# Side-chain substitutions in a minibinder against an NlpC/P60 domain-containing protein

A surface that mixes hydrophobic side chains, lysines and exposed loop backbone poses a double problem: a binder must cover the nonpolar atoms without leaving the polar groups among them stripped of water and unpaired. The site considered here, on an NlpC/P60 domain-containing protein from Candidatus Vogelbacteria, is such a surface.

The target sequence is: MAKIKTKKLKVKPLTLDTLLTVVEKSVGTKMFQTIYAEVDGQKKDITRAGDLSCAFFVSGVLSMFGLVDRLHSTVTGTVKALEIAGWKKTKNLEPGAVIVWGPSVDGSFTHDHLGFYLGAEEAVSNIWQKHVPGKHYYTFAKTGSGKYRPILAIYRHSKLK

The starting design is a 65-residue helical minibinder: DKFEKKAMKIFQEYWKLVKKNEVNEEVYKSFEQLKLKVAKSGNKDLDLLATIFFWLIAKKYEENQ

The predicted pose of the binder on its target:
Amino acid sequence: MAKIKTKKLKVKPLTLDTLLTVVEKSVGTKMFQTIYAEVDGQKKDITRAGDLSCAFFVSGVLSMFGLVDRLHSTVTGTVKALEIAGWKKTKNLEPGAVIVWGPSVDGSFTHDHLGFYLGAEEAVSNIWQKHVPGKHYYTFAKTGSGKYRPILAIYRHSKLK
Amino acid sequence: DKFEKKAMKIFQEYWKLVKKNEVNEEVYKSFEQLKLKVAKSGNKDLDLLATIFFWLIAKKYEENQ
């Protein structure tokens, strides 16, 4: 009696869905909180205990997916790296987009910031108070609030479909 | 904890297979079972790592098709 061979399993990884899952799972993680490097021959925490972690979070996740070249410690450096890696500026917010925020309207947050858009007006970025990624309203607060952070740029990558 | 240390050793073995481009269906299915155990463990950081690594395993398996 001839046996029928088992059909080979076919797998096609879904990069966008997996990225969004990783971003969701990263909420509260301390994985991006401290990065040690040798600076002038000395061991040093180059995240400043999470002060620079928004760029490390975004570039850390994206580098694991091959969507950016490496870890970056600054917003400016990360944005340049995104553009080199084929990310395009867009006006549309879609899940998996990278958001660049400006300072809050009331000045309580004075630096540009990076995070991922999840959809449904939610984003994940490193929360300065806790120094870990957190899920929050995509502009932090509603228009008209002092805590509102304007969106300066939105980036998407064609591999995230 | 003991589960975390055991899982990390297993991740290292799978990483060797990824680097050698030796990810076959048996490897894929075996890692899938580990991922399910990690998800049930409640260890969030380990589950995050397992999710990323499973994506790499799946990519390597697809490339070998």
């Amino acid at each position: 009696m001839a046996k029928i061979k088992t059909k080979k399993l076919k797998v096609k990884p879904l990069t966008l869905d997996t990225l969004l899952t990783v971003v969701e799972k990263s909420v509260g993680t301390k994985m991006f909180q401290t990065i040690y490097a040798e600076v002038d021959g000395q061991k040093k925490d180059i995240t400043r205990a999470g002060d620079l972690s928004c760029a490390f979070f975004v570039s850390g996740v994206l580098s694991m997916f091959g969507l950016v070249d490496r870890l970056h410690s600054t917003v400016t450096g990360t944005v340049k790296a995104l553009e080199i890696a084929g990310w395009k500026k867009t006006k549309n917010l879609e899940p998996g987009a990278v958001i660049v925020w400006g300072p809050s309207v009331d000045g309580s947050f004075t630096h540009d910031h990076l995070g991922f858009y999840l959809g449904a007006e939610e984003a994940v970025s490193n929360i300065w108070q806790k120094h870990v990624p957190g899920k929050h309203y995509y502009t932090f607060a509603k228009t008209g609030s002092g805590k509102y952070r304007p969106i300066l740029a939105i980036y998407r990558h064609s591999k995230l479909k | 904890d003991k589960f975390e240390k055991k899982a990390m050793k297993i991740f290292q073995e799978y990483w060797k297979l990824v680097k050698k481009n030796e990810v076959n269906e048996e490897v894929y299915k075996s890692f899938e079972q580990l991922k399910l155990k990690v998800a049930k463990s409640g260890n969030k950081d380990l589950d995050l790592l397992a999710t990323i690594f499973f994506w790499l395993i799946a990519k390597k398996y697809e490339e070998n098709q």

Nothing here has been tested experimentally; all structures and effects on binding are a model's predictions.

The target presents a loop from K8 to P13, a helical face bearing T18, V22, K25 and S26, a loop containing T29 to M31, and a hydrophobic pair, M64 and F65. The binder meets them with its second and third helices. Each candidate is made from, and compared with, the baseline, meaning the best design so far.

## 1. L48F

The L48F candidate is inferior by the score. Binder L48, on helix 3, nestles among target V22, K25, S26, T29 and M31, whereas the phenylalanine variant cannot be placed reliably. A rigid ring may fit this space less well than a branched aliphatic chain, and leucine stays.

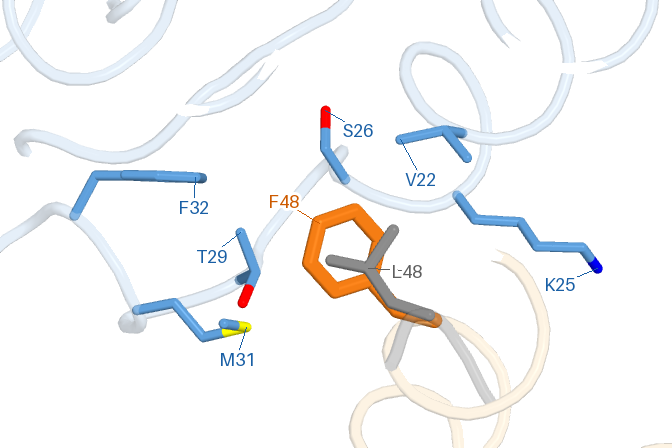
L48F, with the old side chain in gray, the new one in orange, and target V22, K25, S26, T29, M31 and F32 in blue. Dashes in these pictures mark polar contacts in a single prediction; some don't hold up in repeat predictions, and the text doesn't count them.

## 2. Y28M, K59E and Y61H

Together, Y28M, K59E and Y61H score as inferior to the baseline. Binder Y28 on helix 2 and Y61 on helix 3 both rest against target L9 and V11, with Y61 also hydrogen-bonding to the L9 backbone; binder K59 lies against target P13. The discarded candidate has no dependable pose. Poorer coverage of the loop is plausible, but no single substitution can be blamed.

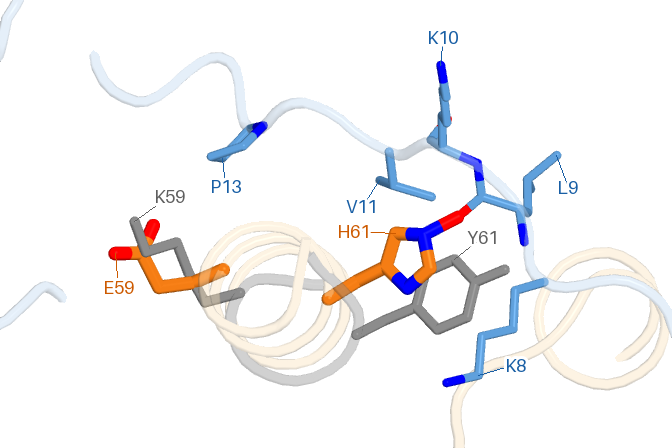
Y61H and K59E beside target K8 to V11 and P13.

## 3. Y28F, E62I and Q65R

Combining Y28F, E62I and Q65R leaves the score essentially unchanged. Binder F28 still meets target L9 and V11, I62 reaches target V11 as well as P13, and the terminal R65 hydrogen-bonds to the target's L9 backbone. Binder D45 and T51 also gain contacts. However, binder A58 and K59 leave P13, and Y61 loses its backbone hydrogen bond. Gains and losses may cancel, and the baseline stands.

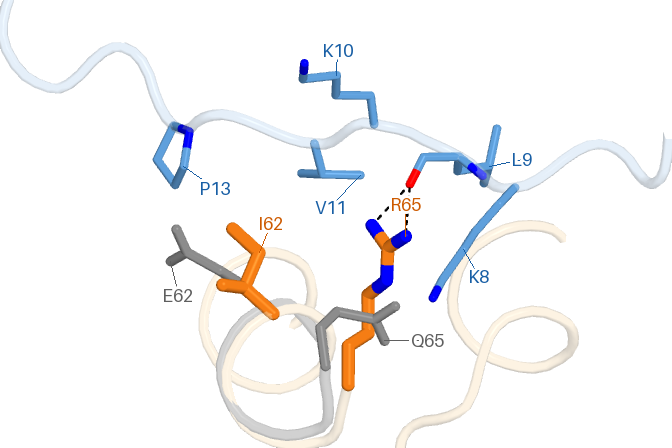
Q65R and E62I near target K8 to V11 and P13, with the old binder laid onto the new pose.

## 4. D47K, K59E and Y61F

A candidate carrying D47K, K59E and Y61F proves inferior and is dropped. Binder D47 forms a salt bridge with target K25, so lysine would put like charges together. Phenylalanine lacks the hydroxyl with which binder Y61 bonds to the target's L9 backbone, and K59E reverses a charge beside target P13. Any of these could contribute, and there is no trustworthy pose to examine.

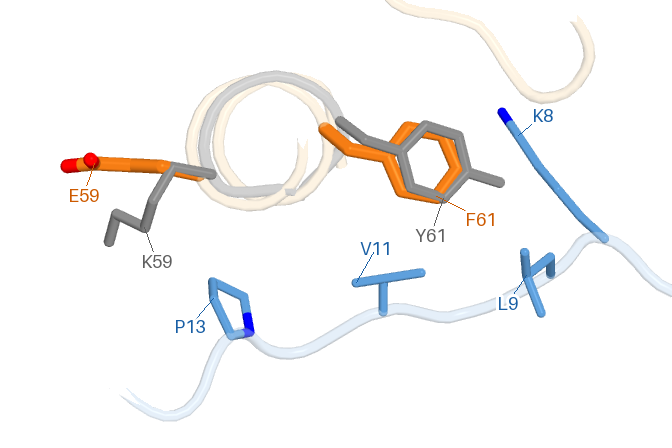
Y61F and K59E near target K8, L9, V11 and P13, with the variant laid onto the earlier design's pose.

## 5. K35S

By the score, K35S is level with the baseline. Binder K35, on helix 2, sits near the like charge of target K25, and serine should relieve any repulsion. No benefit emerges, however, and the candidate's placement is uncertain, so it is not adopted.

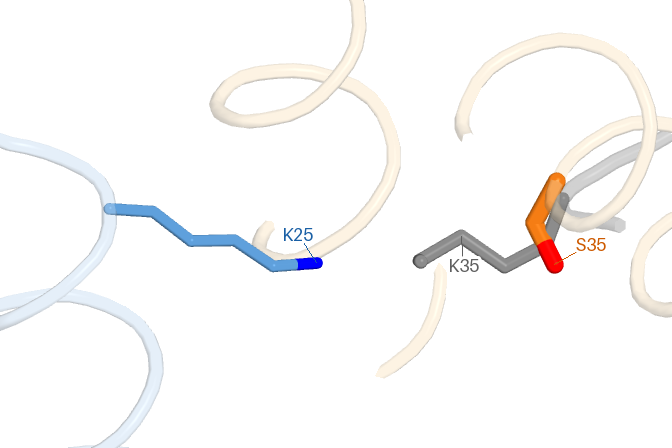
K35S beside target K25.

## 6. L48R

The substitution L48R gives an inferior score and is set aside. Leucine's seat between target V22, M31 and their neighbours gives way to no well-defined arrangement. Arginine would bring a long, charged side chain into partly nonpolar surroundings next to target K25, probably a mismatch in both shape and charge.

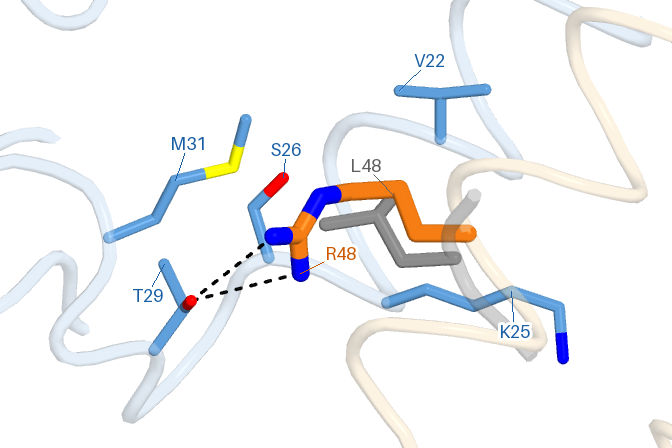
L48R among target V22, K25, S26, T29 and M31.

## 7. W55A

With W55A, the design is inferior by the score. Binder W55, midway along helix 3, spreads its indole over target T18 and F65; with alanine, the model finds no convincing pose. A methyl group presumably cannot replace that broad nonpolar surface, and tryptophan is retained.

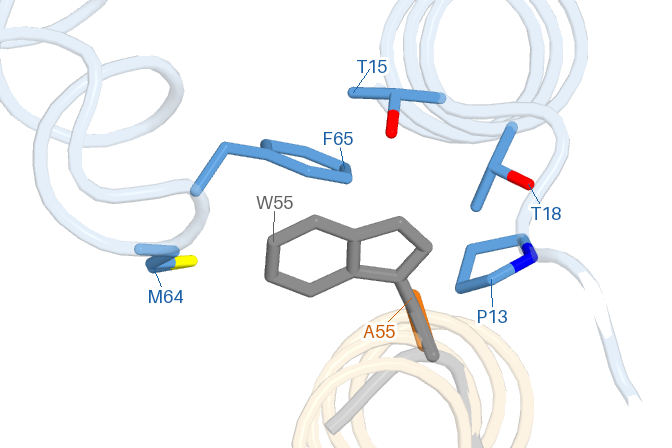
W55A facing target P13, T15, T18, M64 and F65.

## 8. E62Q

E62Q makes no appreciable difference to the score. Near the end of binder helix 3, glutamate and glutamine both lean on target P13, suggesting that this contact depends little on charge. The starting design remains the baseline.

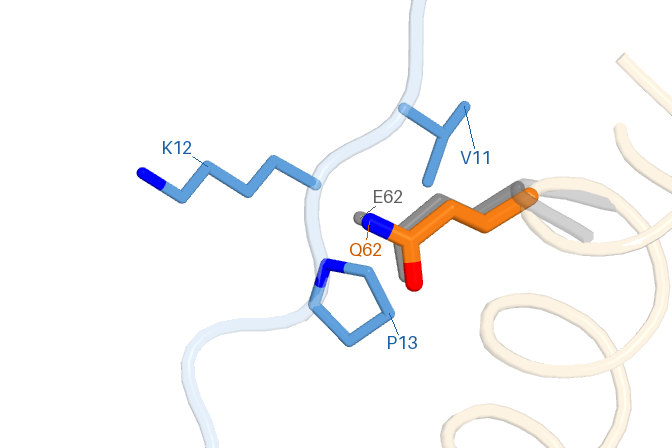
E62Q alongside target V11, K12 and P13.

## 9. Y28F

On its own, Y28F is far superior by the score and becomes the baseline. The binder's ring lies against target L9 and V11 with or without its hydroxyl. Elsewhere, binder D45 gains packing with target T29 and a hydrogen bond to the K30 backbone, while binder T51 gains one to target K25.

Removing a polar group beside two aliphatic side chains may lower the cost of burial and let the binder settle more closely. In candidate 3, the accompanying substitutions apparently mask this benefit.

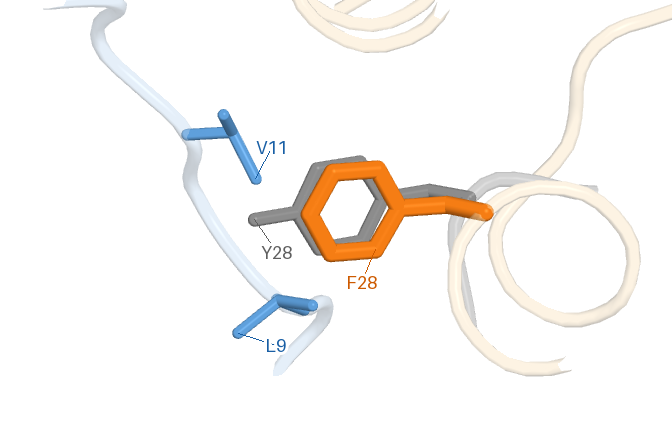
Y28F against target L9 and V11.

## 10. D45E

D45E yields a far inferior score and is rejected. At the start of binder helix 3, glutamate preserves aspartate's contacts with target T29 and the K30 backbone, and adds M31. Yet binder D47 loses its packing against target K25, binder T51 its hydrogen bond to that lysine, and binder L48 its contact with T29. In this background, the extra methylene seems to be accommodated at its neighbours' expense.

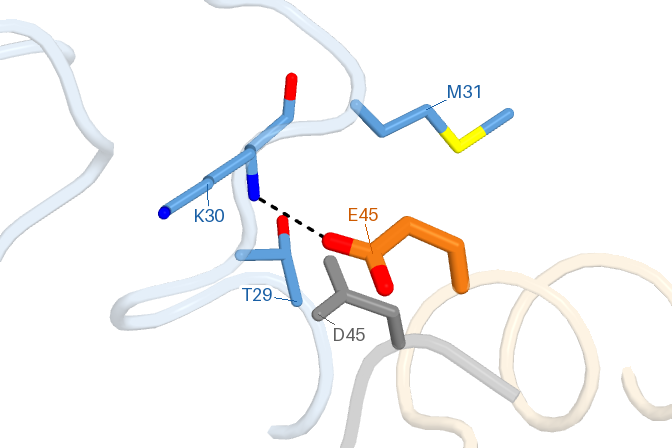
D45E beside target T29, K30 and M31.

## 11. Q33K

The Q33K candidate scores on a par with the baseline and is not kept. Neither side chain at this position on binder helix 2 touches the target consistently, which probably explains why the added charge matters so little.

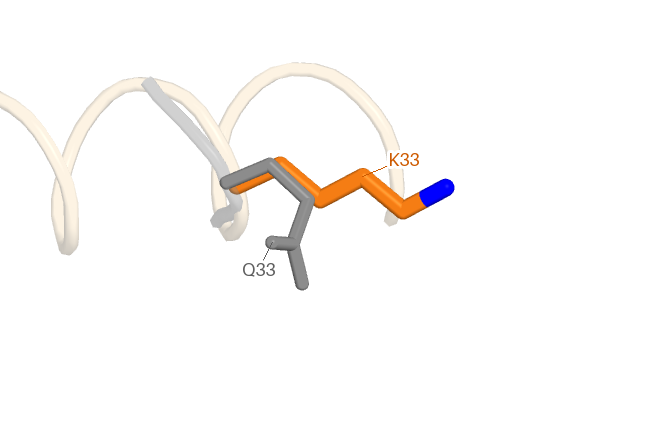
Q33K, with no target residue close enough to be drawn.

## 12. K29L, K35S and L49Q

Introduced together, K29L, K35S and L49Q are superior by the score, and all three are carried forward. On binder helix 2, L29 sits against target L9, which lysine only grazes, and S35 removes the positive charge near target K25. On helix 3, Q49 maintains leucine's contact with target M31. Binder K44 also gains a hydrogen bond to the target's V27 backbone.

Added hydrophobic contact and reduced repulsion are both plausible causes. K35S alone is neutral in candidate 5, but the contributions here cannot be separated.

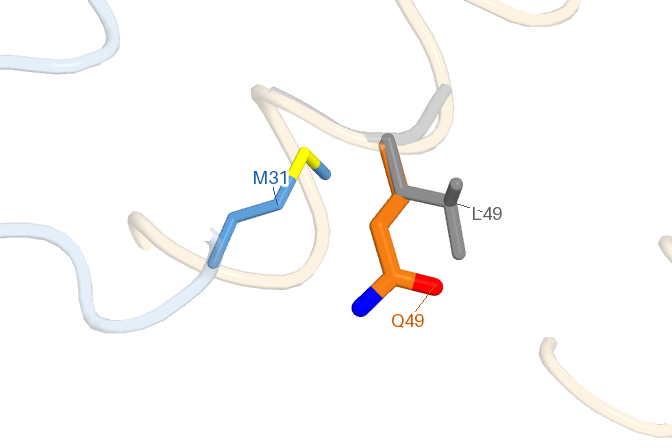
L49Q next to target M31.

## 13. L56F

The score rates L56F superior, making it the new baseline. Leucine at this position on binder helix 3 only brushes target M64, whereas phenylalanine makes a real contact. Aromatic rings pair well with methionine's polarizable thioether, and this gain appears to outweigh the loss of packing between binder Y61 and target L9.

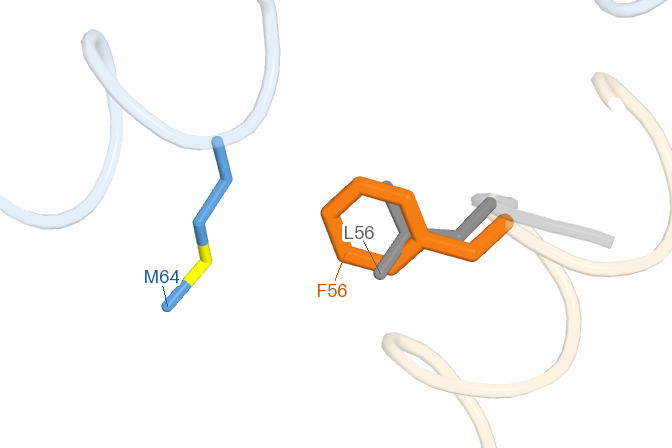
L56F beside target M64.

## 14. Y14H

Y14H is neither superior nor inferior to the baseline, which stays in place. The position belongs to binder helix 1, and neither tyrosine nor histidine forms a lasting contact with the target.

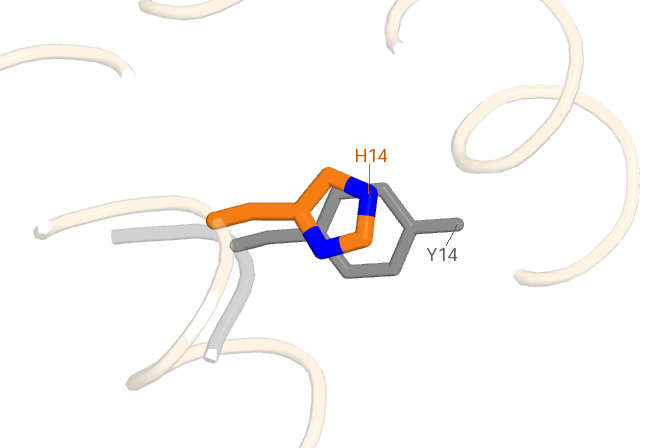
Y14H, with no target residue near enough to appear.

## 15. F28R

The F28R candidate falls behind, inferior by the score. Binder R28 still reaches target V11 but gives up L9, and binder E25 loses its hydrogen bond to the L9 backbone. A flexible, charged chain seems a poor replacement for a ring spanning two hydrophobic residues, so phenylalanine remains.

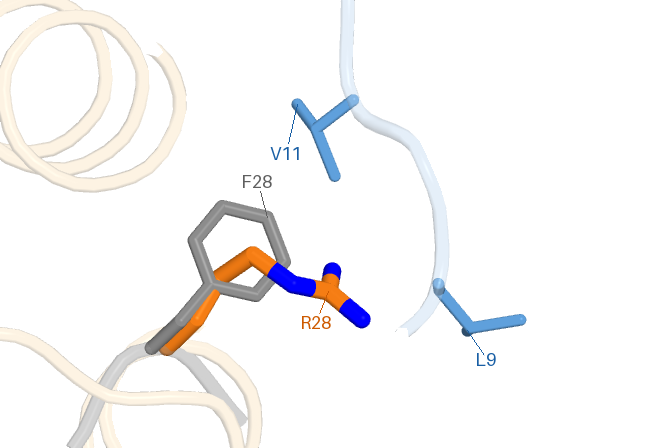
F28R near target L9 and V11.

## 16. Q33E, D45E and F53L

The combination of Q33E, D45E and F53L roughly matches the baseline's score and is not taken forward. Binder positions 33 and 53 have no persistent target contact before or after. Binder E45 keeps the contact with target T29 and the bond to the K30 backbone, and also lies against K30.

The neighbouring losses of candidate 10 do not recur. The cost of glutamate therefore appears to depend on the surrounding sequence, although the contacts do not reveal which difference makes it tolerable.

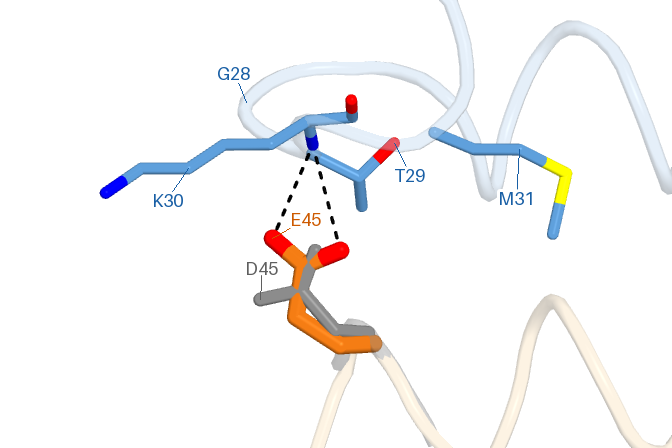
D45E alongside target G28, T29, K30 and M31.

## 17. F28L, K44A and E62R

With F28L, K44A and E62R, the score is inferior and the baseline holds. Binder L28 only skims target L9 and V11, and A44 keeps just a faint contact with target T29, losing lysine's equally faint one with V27. Binder R62 stays on target P13 and adds a hydrogen bond to the V11 backbone, while binder Y61 regains packing with L9. Loss of the ring at position 28 may outweigh these gains, though it is not isolated here.

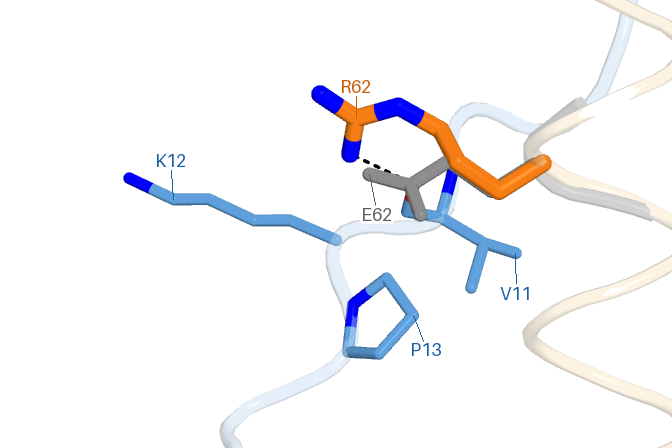
E62R beside target V11, K12 and P13.

## 18. L48Y

By the score, L48Y is far inferior, and leucine is kept. Binder Y48 touches all of leucine's partners, reaches target F32 and hydrogen-bonds to the target's V22 backbone. Meanwhile, binder D45 and D47 lose their packing against target T29 and K25, respectively. As with phenylalanine, the ring may be too bulky, here gaining its own contacts while disturbing those around it.

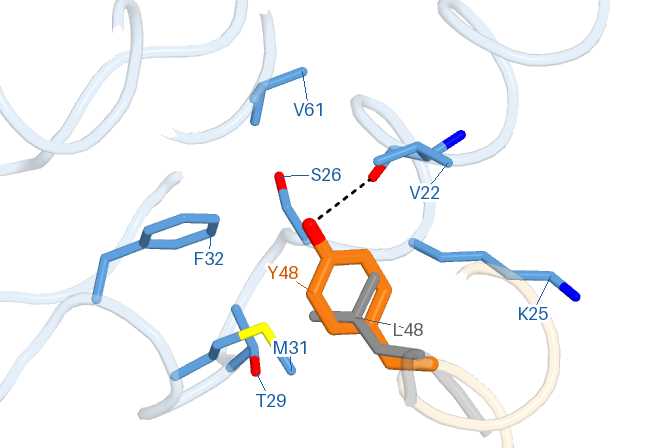
L48Y among target V22, K25, S26, T29, M31, F32 and V61.

## The resulting design and what the target favors

The best design overall is candidate 13, which carries Y28F, K29L, K35S, L49Q and L56F. It is far superior to the start by the score, and its interface is predicted with confidence.

Its sequence is: DKFEKKAMKIFQEYWKLVKKNEVNEEVFLSFEQLSLKVAKSGNKDLDLQATIFFWFIAKKYEENQ

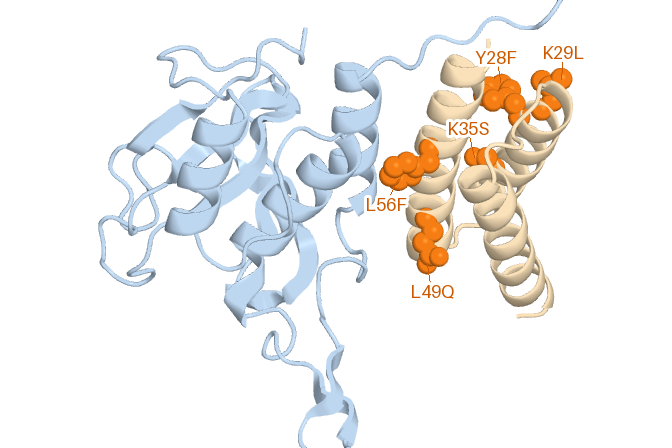
The whole final complex, with the target in pale blue, the binder in pale orange and the side chains that differ from the start as orange spheres.

The predictions favor a hydrophobic stripe along binder helix 3, with each side chain sized to its place. Position 48, among target V22, K25, S26, T29 and M31, prefers leucine to phenylalanine, tyrosine or arginine. Binder I52, never varied, continues the stripe across target V22, M31 and M64. Further along, large rings are favored: binder W55 over target P13, T15, T18 and F65, and binder F56 against target M64.

At target L9 and V11, the preferred partner is phenylalanine at binder position 28. Tyrosine and arginine are inferior there, as are the combinations containing leucine or methionine. Binder E25, Y61 and Q65 supply hydrogen bonds to this loop's backbone, while binder K59 and E62 cover target P13, with glutamine tolerated at 62.

Around target K25, the modelled interface uses an acid at binder position 47 and a hydroxyl at 51. Binder position 45 bonds to the target's K30 backbone, and aspartate is the safer choice there, since glutamate ranges from apparently tolerated to very costly. Changes at binder positions 14 and 33 offer little. What the predictions chiefly discourage is arginine at the hydrophobic positions 28 and 48, truncation of W55, and extra bulk that wins a local contact while loosening the binder's hold on target K25 and T29.